Client: What surface of the target does my binder cover?

Consultant: Your nanobody covers a mostly helical face of a P27 family phage terminase small subunit from Bacillales, mixing acidic side chains with hydrophobic patches. Every structure and binding outcome here is a computed prediction, not a measurement.

Client: These are the sequences, each numbered sequentially, with no antibody numbering scheme.

Target: MDEKKIKALKNELLKRTNKKSKVHLEKVDRYINLVEIYYSLDDAIKDYGIMITTINGSQEFTKPNPAIAEKNKINSSLIALGKDLGLDVPMPLVGSNDSKSDLI

Starting nanobody: QVQLVESGGGLVQAGGSLRLSCAASGITDRISTMGWYRQAPGKERELVAGILVVFGTLYYADSVKGRFTISRDNAKNTVYLQMNSLKPEDTAVYYCAARLVFESDYKYWGQGTQVTVSS

Predicted complex (target, then binder):
């Protein structure tokens, strides 16, 4: 993920939001911040591996990289905020349906 | 832009201790990871320890686990490396490094500080 792709993502999110609403703009900024954290955790896994060896006294043991669990938590937050931003709903088709659709 | 300044290197006998400091300045709120690397003569630069800034997660190379401790002073944007039980093979130039969000490579490096461990 690079800065060009992040700017494109932010622009797409802004097209889905009321740009006059400071609350909606803050939510887009927060979403982008969560994406930043998500990929920083990816980089930690690439740098240090998916399994981390720990030495405790004379014993050596291996555990999953803690960044994996944090990445899962951030992904859950992205899904939730995405729903709040309407990302889980397709764009309505213009000209074939009315402008309101019922979704469950 | 981020600037990194290391200090605390020097000459020490085997079994001794040193504490390295790295002060970060500039646009420090974009830093995702800070860490320490070292390079011995004729060898490639290698990771020693790292810290994932947002979560405080600590990482160590196998060769230093149990002997070195990385920590961060949140108020001062300073990262430390406490080096205990030093060995001659720890002799190297130690570099502080920082990586920004969305960057795969470490872009910012200090000038390095020499650590020499005599037997």

The first step is L52I in CDR2. Which way does binding move?

Consultant: Downward, in the prediction. The binder's Leu52 rests against the target's Ala44, and with isoleucine no reliable pose emerges. Branching nearer the backbone may fit poorly there. The starting sequence remains the working design.

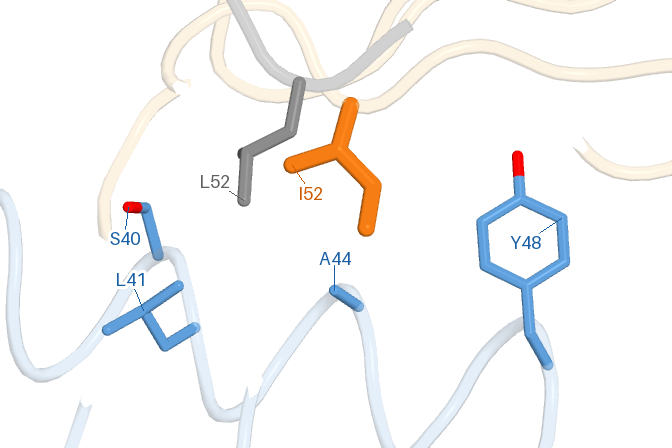
L52I near target Ser40, Leu41, Ala44 and Tyr48, with the old side chain gray, the new one orange and target residues blue. In every panel, a dashed line is a polar contact in that particular model; the text counts only contacts that most of the models share.

Client: Does F55K, also in CDR2, hurt binding?

Consultant: Yes, predicted binding suffers, and the pose is uncertain. Our Phe55 lies against the target's Ile37, Leu41, Glu70 and Ile74. That largely hydrophobic patch probably suits a ring better than a charge, so phenylalanine stays.

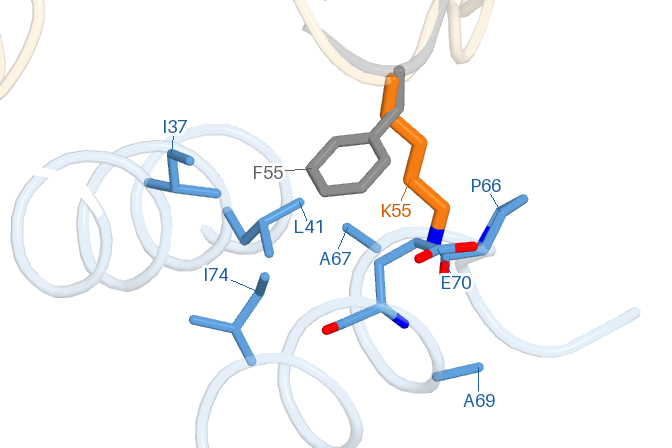
F55K laid onto the earlier pose, near target Ile37, Leu41, Glu70 and Ile74.

Client: Is the CDR3 variant F102K a stronger binder?

Consultant: Yes, it is predicted to be much stronger. Phe102 touches the target's Met1, Ile6, Val35, Glu36 and Tyr39. Lysine gives those up but lies against Glu3, with a hydrogen bond between their backbones. Meanwhile our Ser32 gains hydrogen bonds to the target's Ser40 and Asp43. The acidic surroundings may welcome lysine, or the binder may seat differently overall. This becomes the working design.

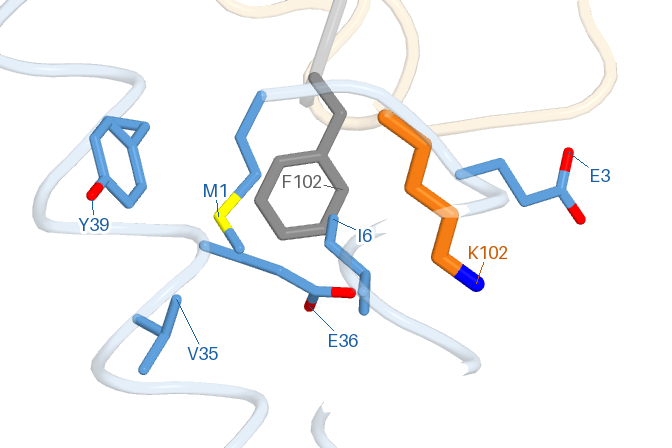
F102K with target Met1, Glu3, Ile6, Val35, Glu36 and Tyr39.

Client: What direction does binding take with R99K in CDR3?

Consultant: Sharply downward, as modelled, with no dependable pose. Our Arg99 lies along the target's Asp43 and Asp47 and forms a salt bridge to the latter. Lysine keeps the charge, so arginine's reach and broader hydrogen-bonding group probably matter. Arginine stays.

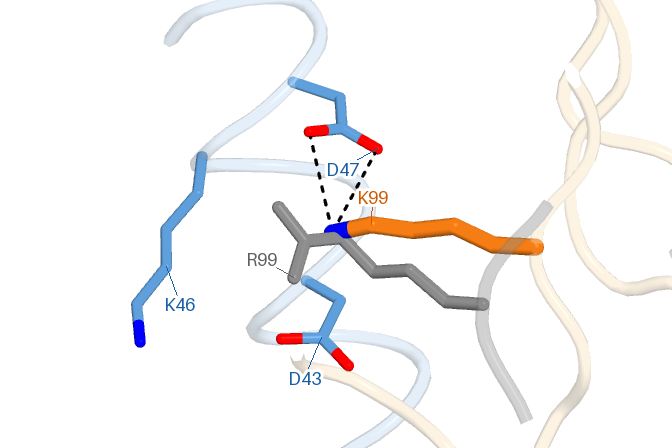
R99K beside target Asp43, Lys46 and Asp47.

Client: Do S32R, F55M, Y59V and R99P together hurt?

Consultant: Yes, predicted binding falls heavily. The replacements span all three CDRs, disturbing Ser32's hydrogen bonds, Phe55's hydrophobic packing, Arg99's salt bridge and Tyr59's contacts with the target's Tyr48, Ile52 and Asn65. No trustworthy pose remains, and blame cannot be divided. None is kept.

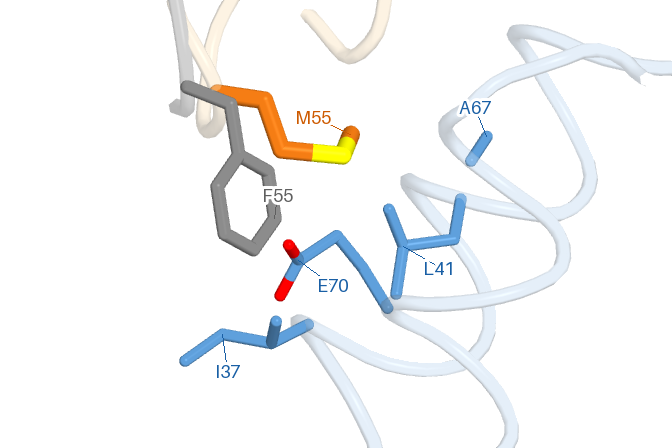
F55M laid onto the earlier pose, near target Ile37, Leu41, Ala67 and Glu70.

Client: Does S104D in CDR3 make a stronger binder?

Consultant: No, it is expected to bind about as well. Our Ser104 hydrogen-bonds to the backbone of the target's Met1. Aspartate instead sits near the like-charged Asp2, and our Lys102 trades the target's Glu3 for Asp2. These shifts seem to balance, and the working design is unchanged.

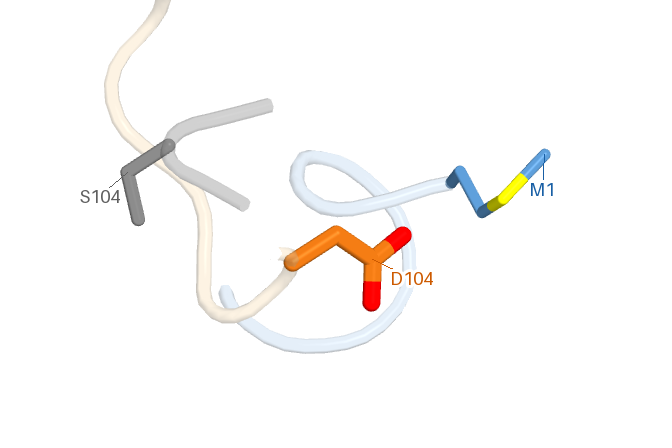
S104D beside target Met1, with the old binder laid onto the new pose.

Client: Which way does L52I go on the present working design?

Consultant: Downward again in the prediction, this time with a readable pose. Isoleucine leaves the target's Ala44 for Tyr48 and Ala67, while our Ser32 and Thr33 lose hydrogen bonds to the target's Asp43 and Asp47. The altered shape may shift CDR1's seating, outweighing new contacts elsewhere. Leucine stays.

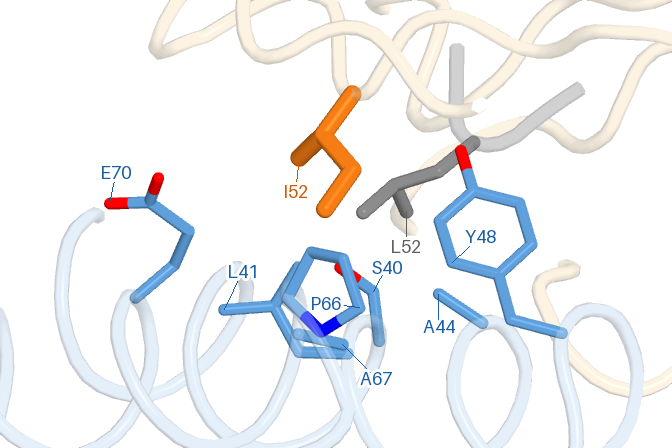
L52I among target Ser40, Leu41, Ala44, Tyr48 and Ala67.

Client: Do R30K, T33A, F55Y and V101I hurt binding?

Consultant: Yes, severely, by prediction, and the pose becomes unreliable. In CDR1, Arg30 forms a salt bridge with the target's Glu36, and Thr33 hydrogen-bonds to Asp47, which an alanine side chain cannot do. Tyrosine adds a hydroxyl at Phe55's hydrophobic patch, and isoleucine enlarges our Val101 against Glu36. Any could contribute, and all are dropped.

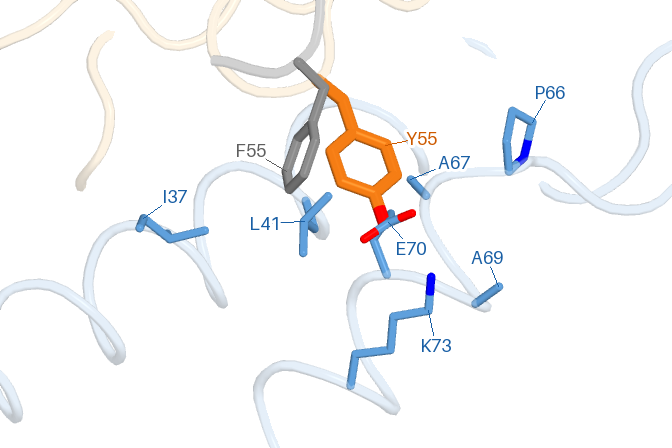
F55Y laid onto the earlier pose, near target Ile37, Leu41 and Glu70.

Client: Is a variant with R30N, S32Y, T33V and L100P stronger?

Consultant: No, it is modelled as far weaker, without a credible pose. CDR1 loses Arg30's charge and two small hydroxyl side chains facing the target's Ser40, Asp43 and Asp47. Our Leu100 only grazes Asp43, but proline could distort CDR3. The causes are inseparable, and nothing carries forward.

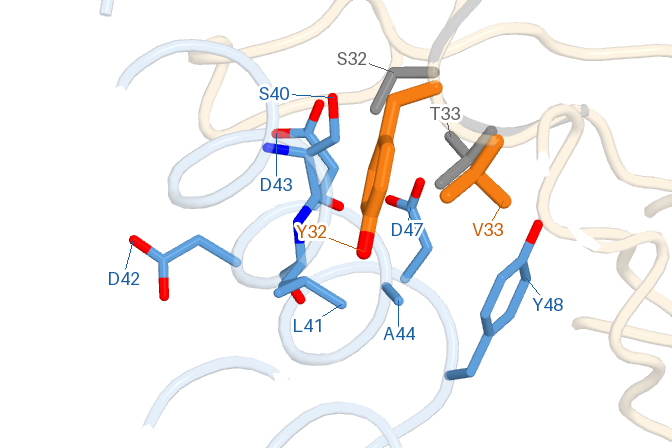
S32Y and T33V laid onto the earlier pose, near target Ser40, Asp43, Ala44 and Asp47.

Client: Where do T33R and K107R take binding?

Consultant: Steeply down, in the prediction, with no settled pose. Our Thr33 nestles against the target's Asp43, Ala44 and Tyr48, while Lys107 in CDR3 pairs with Asp47. Arginine may be too bulky despite its complementary charge, though neither replacement is isolated. Both are dropped.

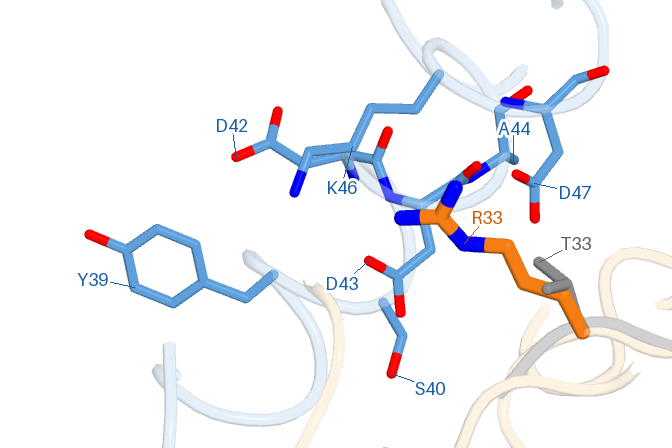
T33R laid onto the earlier pose, near target Asp43, Ala44 and Asp47.

Client: Does Y59E in CDR2 hurt?

Consultant: Yes, the predicted loss is large, and no convincing pose appears. Our Tyr59 presses against the target's Tyr48 and Ile52 and hydrogen-bonds to Asn65. Glutamate removes the ring and probably puts a charge against nonpolar surface. Tyrosine stays.

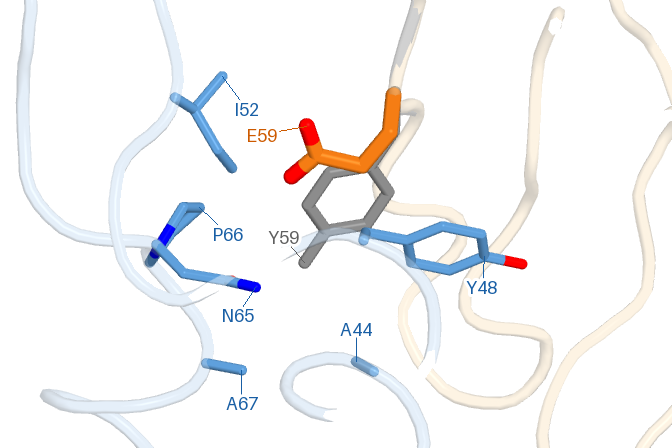
Y59E laid onto the earlier pose, near target Tyr48, Ile52 and Asn65.

Client: Do D29S and T57F give a stronger binder?

Consultant: Yes, stronger by prediction. In CDR2, Thr57 only brushes the target's Pro66, whereas phenylalanine covers Pro66, Ala67 and Glu70. Our Leu52 also gains the target's Ser40 and Leu41. Position 29 in CDR1 makes no lasting contact either way, so the ring is the likelier cause, although losing a negative charge could help too. Both enter the working design.

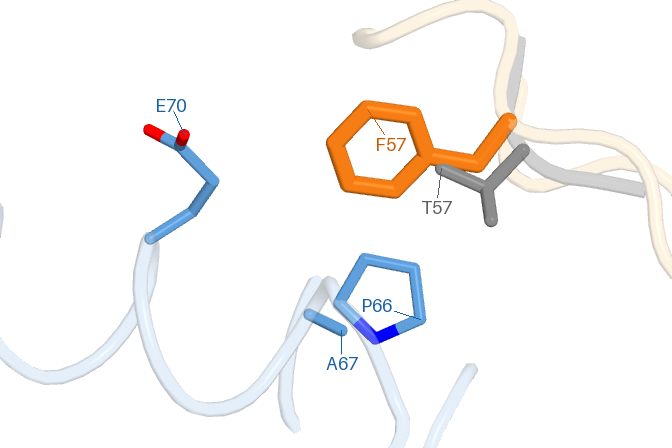
T57F with target Pro66, Ala67 and Glu70.

Client: Which way does R99K move binding now?

Consultant: Downward, as computed. Lysine keeps the packing against the target's Asp43 and Asp47 and the salt bridge, so the contacts do not explain the loss. Arginine is retained.

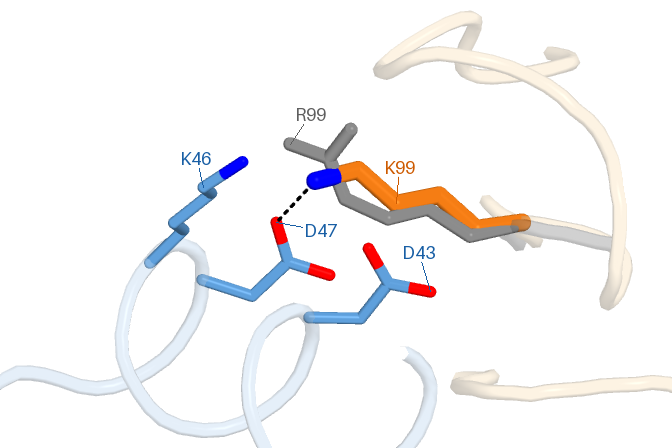
R99K beside target Asp43, Lys46 and Asp47.

Client: Do I51S, L52V, F57A and K102T hurt?

Consultant: Yes, predicted binding weakens. Our position 51 keeps its backbone hydrogen bond to the target's Tyr48. Valine picks up Tyr48 but loses Ser40 and Leu41, alanine scarcely reaches Pro66, and threonine touches Glu3 without the backbone bond. Smaller side chains plausibly leave the interface underfilled, though no single one can be blamed. The working design stands.

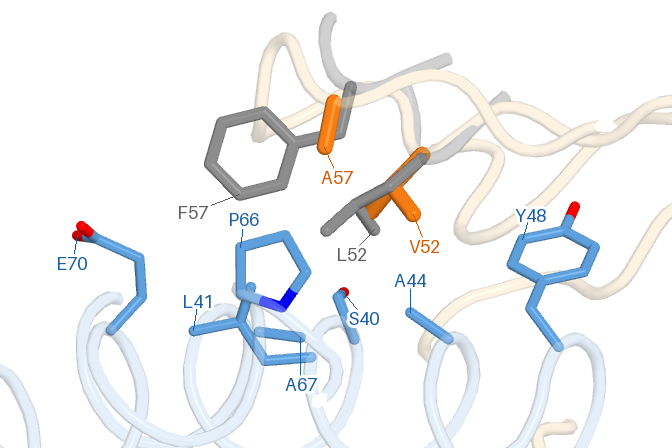
L52V and F57A near target Ser40, Leu41, Ala44, Tyr48, Pro66, Ala67 and Glu70.

Client: Is the variant with M34Q, L58T, K102F and S104D stronger?

Consultant: Yes, it is expected to be stronger. The restored Phe102 contacts the target's Met1, Asp2, Ile6, Val35, Glu36 and Tyr39 while keeping the backbone bond to Glu3, which it lacks in the starting design. Our Asp104 hydrogen-bonds to the backbone of the target's Met1, and our Arg30 gains a salt bridge to Glu3. Our Gln34 loses methionine's backbone bond to the target's Tyr48, and position 58 stays out of steady contact. Having both the ring and the Glu3 bond may explain the gain, but credit belongs to the set. All four join the working design.

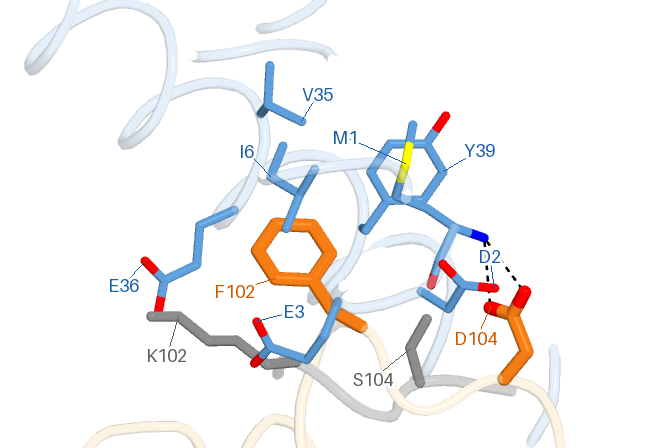
K102F and S104D with target Met1, Asp2, Glu3, Ile6, Val35, Glu36 and Tyr39.

Client: What direction does binding take with S29T, T33Y, V54F and D104S?

Consultant: Far downward, in the prediction, and the pose is doubtful. Our Ser29 and Val54 only skim the target's Glu36 and Ser40, respectively, and Asp104 contacts its Met1. Rings replacing the closely packed Thr33 and the small Val54 could crowd the target's helix, but that is inference from a combined change. None is kept.

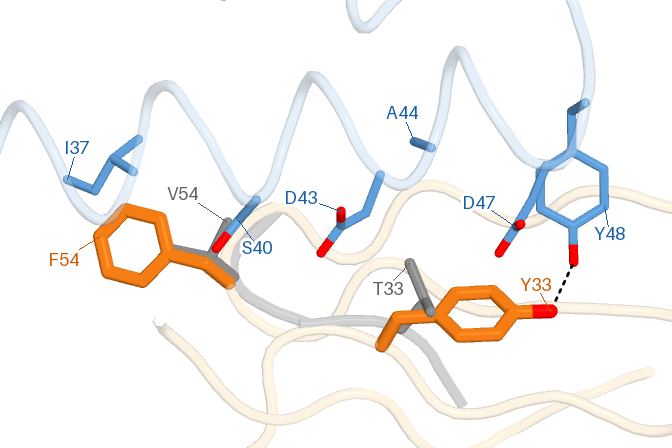
T33Y and V54F laid onto the earlier pose, near target Ser40, Asp43, Ala44, Asp47 and Tyr48.

Client: Which design is best overall?

Consultant: The one carrying D29S, M34Q, T57F, L58T and S104D, with Phe102 restored. It is predicted to bind far better than the start, with a confidently modelled interface.

Final nanobody: QVQLVESGGGLVQAGGSLRLSCAASGITSRISTQGWYRQAPGKERELVAGILVVFGFTYYADSVKGRFTISRDNAKNTVYLQMNSLKPEDTAVYYCAARLVFEDDYKYWGQGTQVTVSS

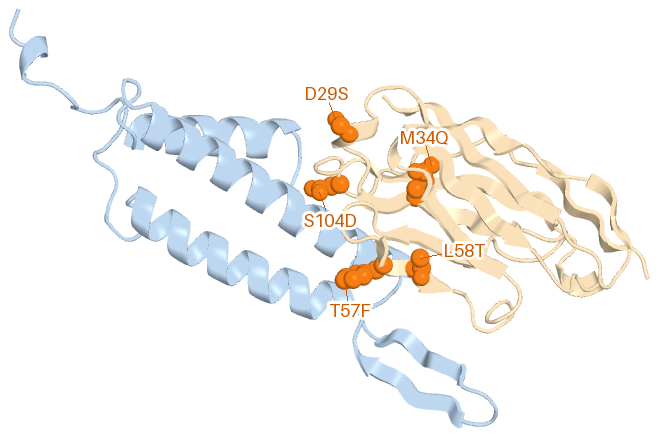
The whole final complex, with the target pale blue, the binder pale orange and side chains that differ from the start as orange spheres.

Client: So what does this target want from a binder?

Consultant: The predictions favor positive charges at its acidic residues: our Arg30 at the target's Glu3 and Glu36, and our Arg99 and Lys107 at its Asp47. They favor small hydroxyl side chains at binder positions 32 and 33, hydrogen-bonding to the target's Asp43 and Asp47.

In CDR2 they favor Leu52 against the target's Ala44, Phe55 on its Ile37 and Leu41, Phe57 over its Pro66 and Ala67, and Tyr59 by its Tyr48, Ile52 and Asn65. Binder position 102 does well with lysine or phenylalanine, depending on context, in both cases with a backbone bond to the target's Glu3.

They disfavor lysine at binder position 55, glutamate at 59, and even the conservative L52I and R99K. Bulky side chains at 32 and 33 also look risky, though that evidence comes only from combined replacements.